Stepwise mutation of a 70-residue minibinder against a putative transcriptional regulator

The target is a putative transcriptional regulator from Candidatus Accumulibacter; the chain shown may be one domain of it. The binder is a minibinder of 70 residues. Every structure, contact and change in binding described here is a model's prediction, not an observation, and whether any of these designs binds in reality is unknown.

Target sequence: MSILIVDDSAVVRGMLREMLAKIEGAEVVGEFESPAPAIESIRNHPPDVVLLDIQLVNGSGLEVLRAVSTEHPDVKVMVFTNFAEPVYRRRCLEAGAYAFYDKKSDLHALRQALQGLASF

Starting binder sequence: SPDIFSPEGEEYDKKLFKALKQALRESKEWLEDPNKPDDLRAFLIRVQGTALQKLQEIEEREKLRRRARQ

A model of the two together, with the target as the first chain:
Amino acid sequence: MSILIVDDSAVVRGMLREMLAKIEGAEVVGEFESPAPAIESIRNHPPDVVLLDIQLVNGSGLEVLRAVSTEHPDVKVMVFTNFAEPVYRRRCLEAGAYAFYDKKSDLHALRQALQGLASF
Amino acid sequence: SPDIFSPEGEEYDKKLFKALKQALRESKEWLEDPNKPDDLRAFLIRVQGTALQKLQEIEEREKLRRRARQ
Repeated sequence: MSILIVDDSAVVRGMLREMLAKIEGAEVVGEFESPAPAIESIRNHPPDVVLLDIQLVNGSGLEVLRAVSTEHPDVKVMVFTNFAEPVYRRRCLEAGAYAFYDKKSDLHALRQALQGLASF
Repeated sequence: SPDIFSPEGEEYDKKLFKALKQALRESKEWLEDPNKPDDLRAFLIRVQGTALQKLQEIEEREKLRRRARQ
């Protein structure tokens, strides 16, 4: 199971790498901090999963979500963000996100979901 | 807390960073262990979110320190 991380926090990316290293069958194939290079990478080599923060320094992660949902509907976009107000959750799910996780409360749920996906 | 731009503030953040990383590891181990009691589950989930948030705050302070040195 190939996983691409889109998040502008080195702390978050490091924590996700450590978590994924302990999940058998999971592999991080790329890390990006901004929408444009992330979208280009996905177009060239679609991963199985994108772990996406919708709050990015140089743009909105919604841009990544919309591009992937339109162009690569088999890619699972799992949103992991501090921007977890109900309106953002609804917008992400309506735009085609596979799941939505709040960084404040859902790290364990995210880990369990990734373990479940890697088992298939 | 020490001034974030002082050597003491920087050392405080290094120690805090290590402690928060340990809290993430220990809370994960508790939540995944089937032999641990379930009565702390909601609290440990909050510990994980709080620890991650505080780690990101340290990261932002380190960015400020780097800019002040330039």

The starting design was modelled with two helices against the target. From helix 1, K21 formed a salt bridge with target E18, E32 formed one with target R111, and L31 lay against target H108. K28 sat against target R111, although both carry positive charge. From helix 2, L52 reached target M15, F80 and K103, L55 met target V11, and I45 and Q48 touched target S105 and L107. R41 hydrogen-bonded to target H108, and Q56 to target N82 while also touching V12. E59 hydrogen-bonded to target S9 and to the backbone of A10 and V11. Each step below mutated the parent, meaning the best-ranked design up to that point; a mutant replaced the parent only if it ranked higher.

1. The first step combined L24I, L31V, Q48E and L55I. In the parent, L24 made only slight contact with target M15 and L107, L31 covered H108, Q48 lay on L107, and L55 met V11. The mutant ranked far lower, and the parent was kept. The model found no dependable placement for it, so its new contacts cannot be read. One possible factor is that valine is smaller than leucine and may have covered less of target H108, but the four mutations were not separated.

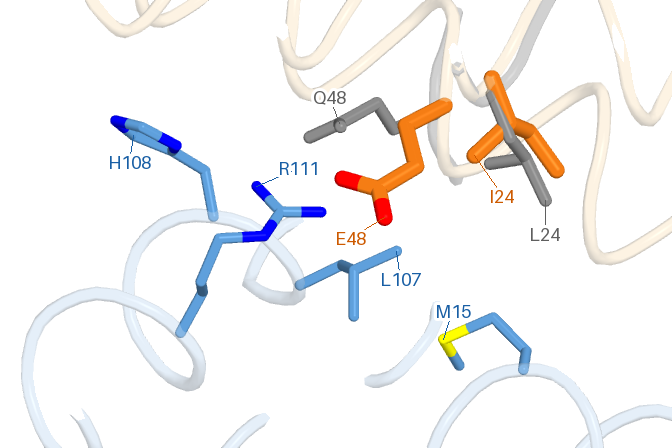
Q48E and L24I laid onto the parent's pose near target M15, L107, H108 and R111, with old side chains gray, new ones orange and target residues blue. Only one of the repeated predictions is pictured each time, with dashes for its possible hydrogen bonds; the text goes by what most predictions agree on, which may be fewer bonds.

2. Next came K28E on helix 1 and Q56R on helix 2. K28 had rested against target R111 despite the like charge; Q56 had touched target V12 and hydrogen-bonded to N82. Computed binding stayed about level, so the parent did not change. The binder shifted in its pose, neither new residue held a steady contact, and the salt bridge between E32 and target R111 disappeared. The contacts do not show why the ranking held up despite these losses.

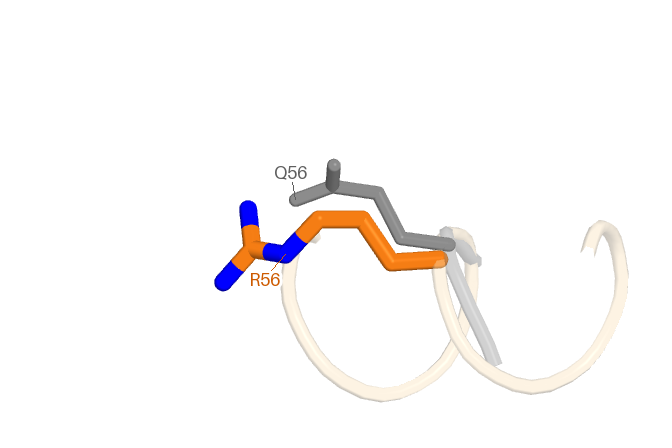
Q56R, with the old binder laid onto the new pose; no target residue is close enough to be drawn.

3. E32D and Q48W were tried together. E32 had formed a salt bridge with target R111, and Q48 had lain against target L107. The pair underperformed the parent in silico, and the parent stayed. No reliable pose emerged. Aspartate keeps the negative charge but is shorter than glutamate, so it may have reached target R111 less well; the bulk of tryptophan at 48 is an equally open possibility.

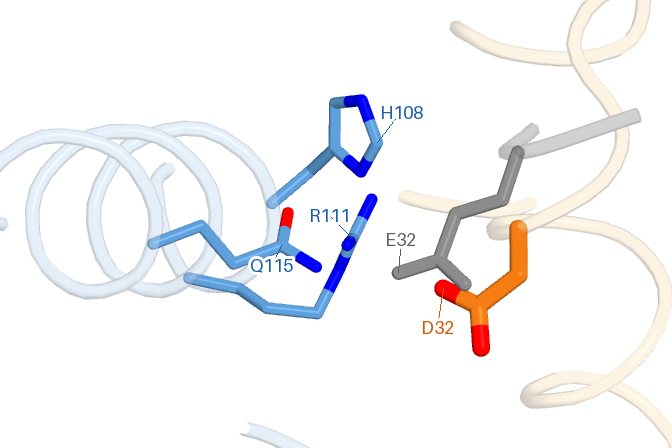
E32D near target H108, R111 and Q115.

4. This step changed two helix 2 residues, R41L and Q48H. R41 had hydrogen-bonded to target H108, while Q48 had covered part of target L107. The modelled interface deteriorated badly, and neither mutation was carried forward. The model was unsure where the mutant sat. Leucine's side chain cannot form the hydrogen bond that arginine made, which may have contributed.

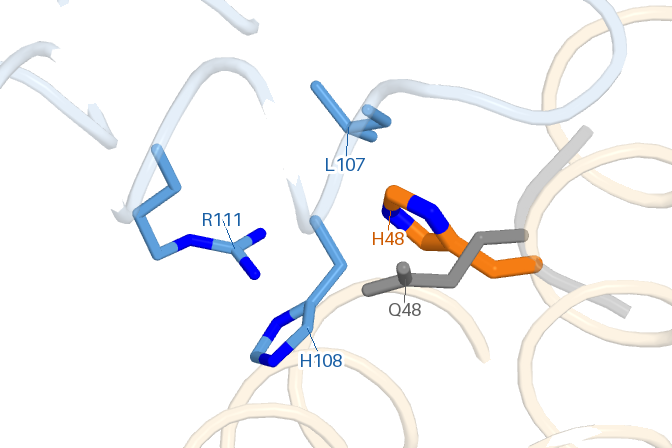
Q48H laid onto the parent's pose near target L107, H108 and R111.

5. E32Q was paired with L52Y. E32 had its salt bridge with target R111; L52, on helix 2, had filled a patch formed by target M15, F80 and K103. Computed binding went down sharply, leaving the parent in place. Again the pose was too uncertain to read. Glutamine is neutral, so it could not have kept the salt bridge, though the larger, more polar tyrosine may have mattered as much.

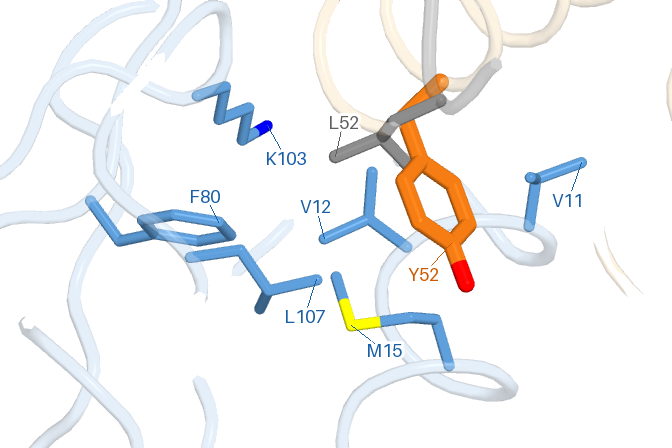
L52Y near target V11, V12, M15, F80, K103 and L107.

6. Four mutations were made: S1P, E32S, P37D and R41K. S1 and P37 lay in loops without steady target contact, whereas E32 had bridged to target R111 and R41 had hydrogen-bonded to target H108. The mutant ranked far below the parent, which was retained. Its placement was not trustworthy. Serine is small and uncharged, so loss of the charge pair with target R111 is a likely part of the explanation, but not an isolated one.

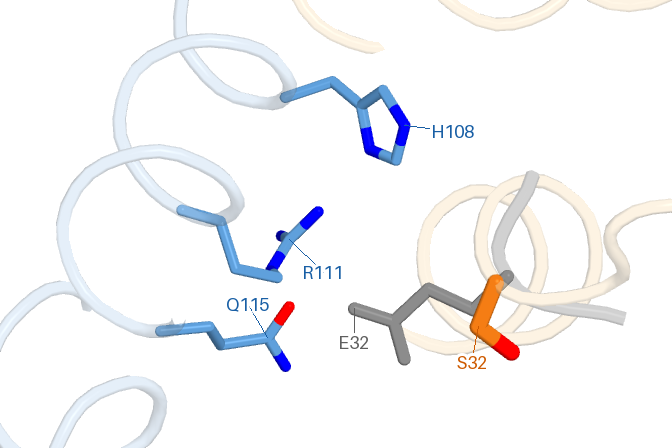
E32S laid onto the parent's pose near target H108, R111 and Q115.

7. F17K, E32D, R41Y and Q48M followed. F17 on helix 1 had only grazed target V11; E32, R41 and Q48 had engaged target R111, H108 and L107 respectively. In silico the mutant did worse than the parent, so nothing was carried forward. No firm pose was available. F17K put a charged side chain where a greasy one had faced target V11, which may have hurt, although any of the other three could have been responsible.

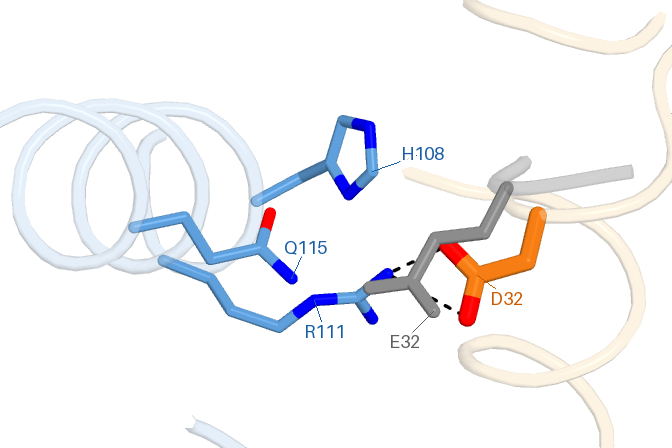
E32D near target H108, R111 and Q115.

8. E32D was now joined by L55N. The parent's E32 held target R111 through a salt bridge, and L55 on helix 2 made greasy contact with target V11. The ranking fell a long way, and the parent remained. The model could not place the mutant with confidence. Asparagine is polar, and so probably a poorer neighbour for target V11 than leucine.

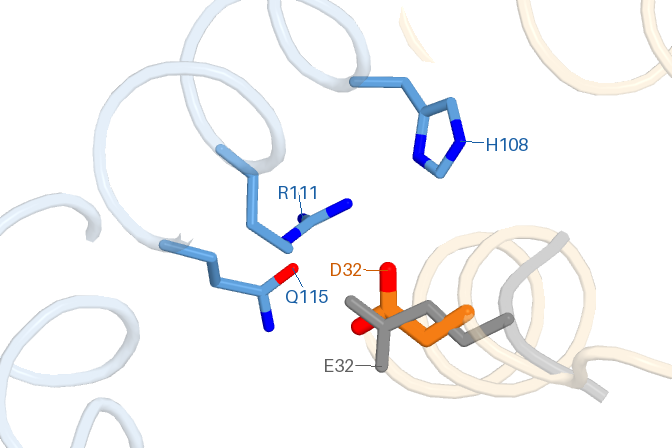
E32D laid onto the parent's pose near target H108, R111 and Q115.

9. The mutations were K28L, L31I, G49W and E59R. K28 had lain against target R111 and L31 against H108; G49 had brushed K103 and K104; E59 had hydrogen-bonded to S9 and to the backbone of A10 and V11, all on the target. The modelled interface deteriorated greatly, and the parent was unchanged. The new contacts could not be assigned. E59R reversed the charge at a well-connected position, a plausible cause among four.

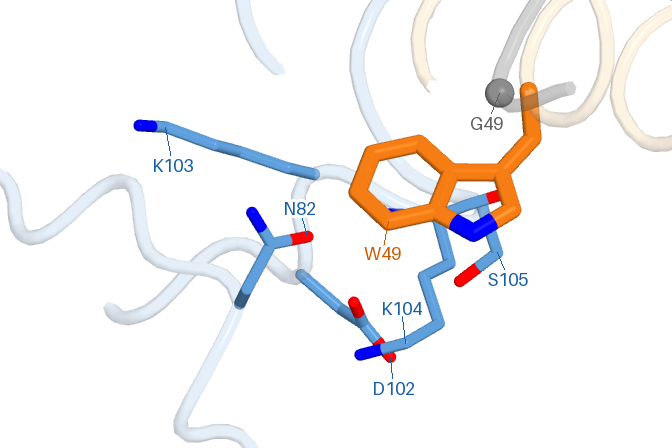
G49W laid onto the parent's pose near target N82, D102, K103, K104 and S105.

10. Two glutamines on helix 2 were replaced, through Q48K and Q56H. Q48 had rested on target L107, and Q56 had touched target V12 and hydrogen-bonded to N82. The mutant ranked lower, so the parent was kept. With no settled pose, the contacts do not explain the drop or show which mutation weighed more.

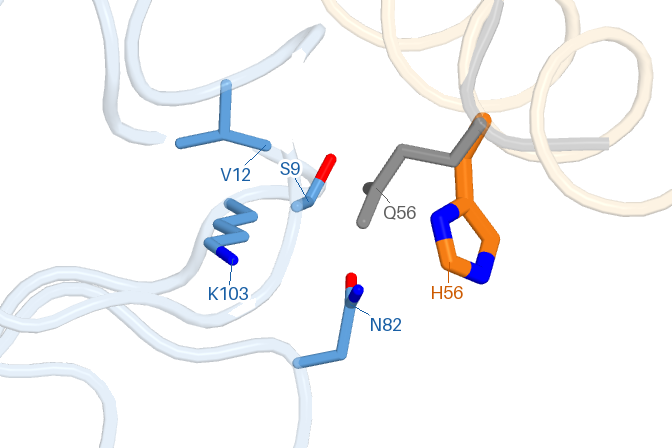
Q56H laid onto the parent's pose near target S9, V12, N82 and K103.

11. Helix 2 received R41E, L52I, L55E and Q56P. Their predecessors had contacted, in order, target H108; target M15, F80 and K103; target V11; and target V12 and N82. Predicted binding dropped heavily, and the parent stood. The mutant's position was unresolved. L55E placed a negative charge where leucine had met greasy target V11, which probably did not help, but the four changes cannot be told apart.

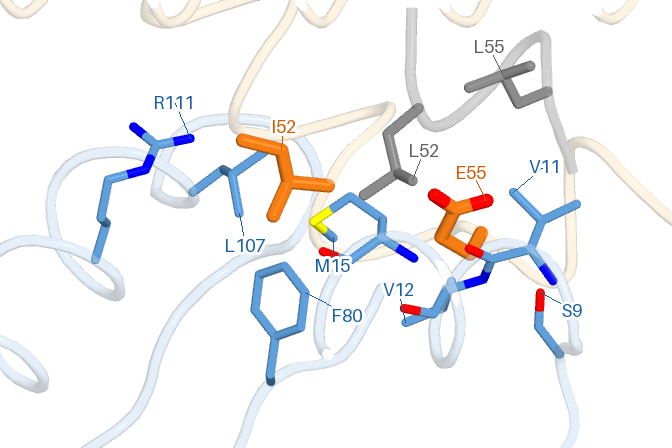
L52I and L55E laid onto the parent's pose near target S9, V11, V12, M15, F80, L107 and R111.

12. K21E, L24Y, L31Y and E59D were introduced together. K21 had formed a salt bridge with target E18, L24 had lightly touched M15 and L107, L31 had covered H108, and E59 had bonded to S9 and the neighbouring target backbone. The mutant underperformed the parent by a wide margin and was dropped. Its pose was not dependable. K21E set a negative charge facing the negative target E18, so repulsion may have contributed.

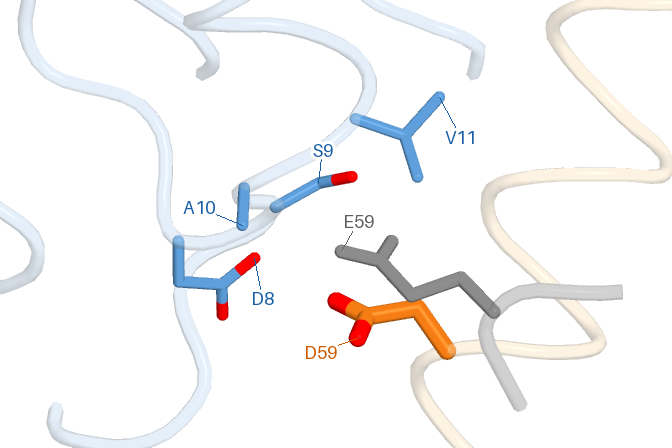
E59D near target D8, S9, A10 and V11.

13. Two helix 1 lysines were changed, by K21M and K28F. K21 had its salt bridge with target E18, and K28 sat beside the like-charged target R111. The mutant ranked far higher and became the new parent, with both mutations carried forward. F28 now lay against target M15, M19, L107 and R111, while M21 made only slight contact with E18. R25 took up a salt bridge with target E18, Q48 gained a hydrogen bond to the backbone of H108, and I45 left S105. The likely reason is that phenylalanine offered a large greasy surface to target residues that are mostly greasy, though K21M was never tested apart from it.

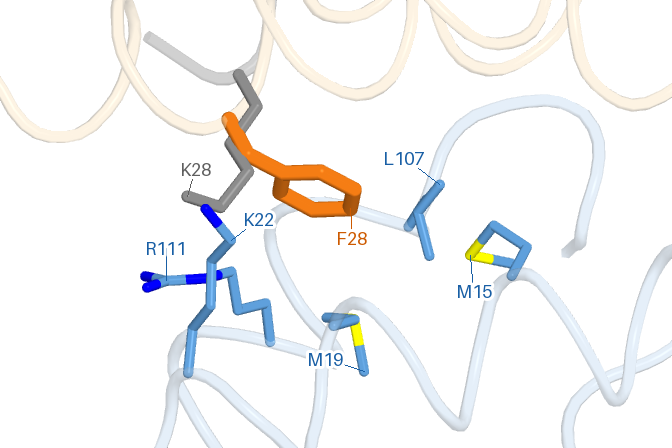
K28F near target M15, M19, K22, L107 and R111.

14. On this new parent, S1P, K18A, W30K and K36I were made. None of the four original residues had a steady target contact. The modelled interface improved, and all four mutations were carried forward. The new residues did not touch the target steadily either; the one gain listed was closer contact between R25 and target E18. The contacts therefore do not explain the improvement, and no single mutation can be credited.

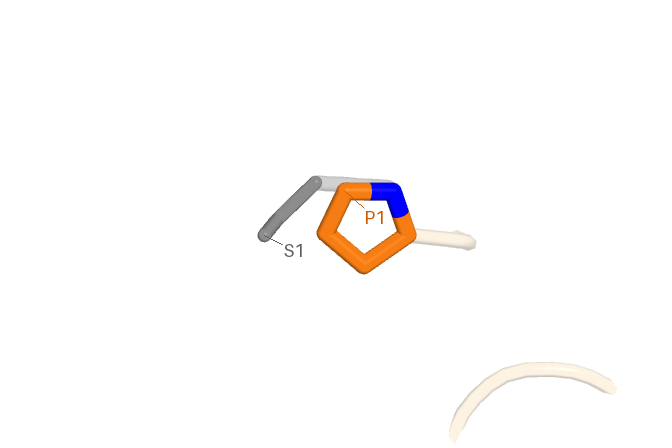
S1P, with no target residue close enough to be drawn.

15. F28D and Q48N were applied. In the parent, F28 covered target M19, L107 and R111, and Q48 touched L107 and hydrogen-bonded to the backbone of H108. Computed binding went down a great deal, and the parent was retained. This pose could be read: D28 formed a salt bridge with target R111 but lost M19 and L107, N48 kept L107 but lost the hydrogen bond, and I45 moved from H108 to S105. The new charge pair apparently did not make up for these losses, whose shares remain unknown.

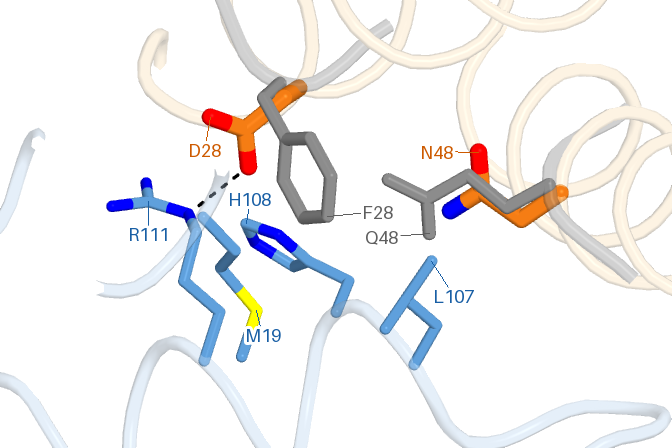
F28D and Q48N near target M19, L107, H108 and R111.

16. M21Y was combined with E59K. M21 lay against target M15 in the parent, and E59 still held target S9 and the backbone of A10 and V11. The mutant ranked far lower, and the parent stayed. No convincing pose was found. Lysine reverses glutamate's charge, which may have cost the contacts around target S9, but M21Y was not tested separately.

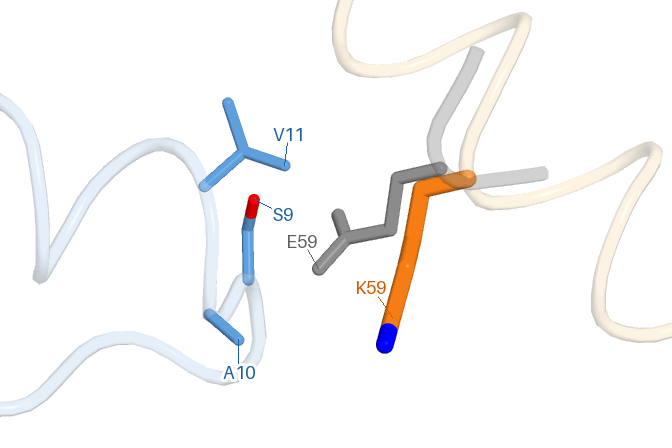
E59K near target S9, A10 and V11.

17. The mutations were M21F, D33N, A42E and I45V. M21 had touched target M15 and I45 had touched H108; D33 and A42 had no steady target contact. The mutant performed about as well as the parent in silico, so the parent did not change. F21 met both M15 and E18, V45 kept H108, and F28 regained M15, while R25 lost its closer contact with E18. Phenylalanine is greasy like methionine, which may be why it was tolerated at 21.

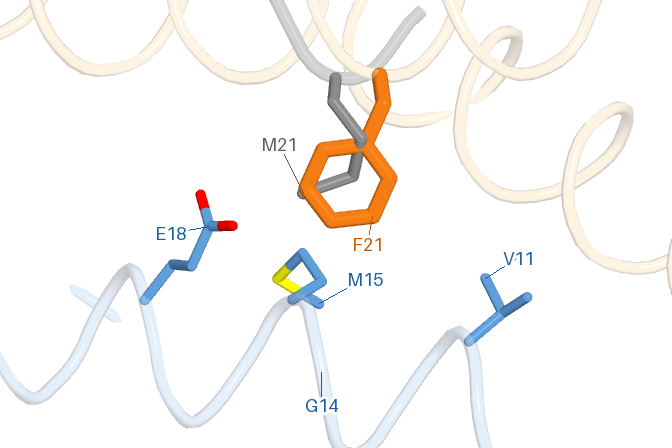
M21F near target V11, G14, M15 and E18.

The best design overall was the one from step 14, carrying S1P, K18A, K21M, K28F, W30K and K36I. It ranked far higher than the starting design, and its predicted interface was confident.

Final binder sequence: PPDIFSPEGEEYDKKLFAALMQALRESFEKLEDPNIPDDLRAFLIRVQGTALQKLQEIEEREKLRRRARQ

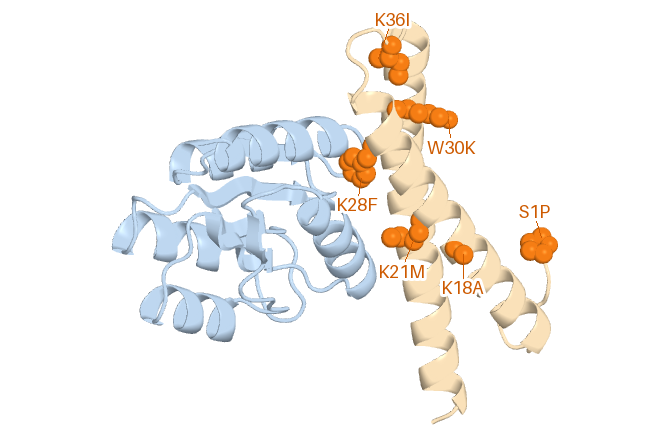
The whole final complex, with the target pale blue, the binder pale orange and the side chains that differ from the start shown as orange spheres.

What this target wants from a binder, as far as the predictions go, is a greasy centre with well-placed polar contacts around it. The clearest preference is at binder position 28, beside target M19, L107 and R111. Phenylalanine was part of the largest gain there, and aspartate was part of a steep loss even though it paired with target R111. Position 21, near target M15, accepted methionine or phenylalanine; the packages with glutamate or tyrosine fell far behind.

On helix 2, the predictions favor keeping leucine at 52, against target M15, F80 and K103, and at 55, against target V11. Every package that altered either one ranked far lower. The same was true of L31 on helix 1, which faces target H108. At 45, valine appeared to serve as well as isoleucine.

Among the polar positions, glutamate is favored at 59, by target S9, and at 32, by target R111: every package that replaced either ranked lower, including those with the shorter aspartate. R25 is worth keeping for its salt bridge with target E18. Glutamine looks safest at 48, and at 56 only arginine came out level. These polar replacements were always tested alongside others, so they are cautions rather than proven rules. The predictions advise against swapping greasy contacts for charge, reversing the charge at 59, or changing many contact residues at once.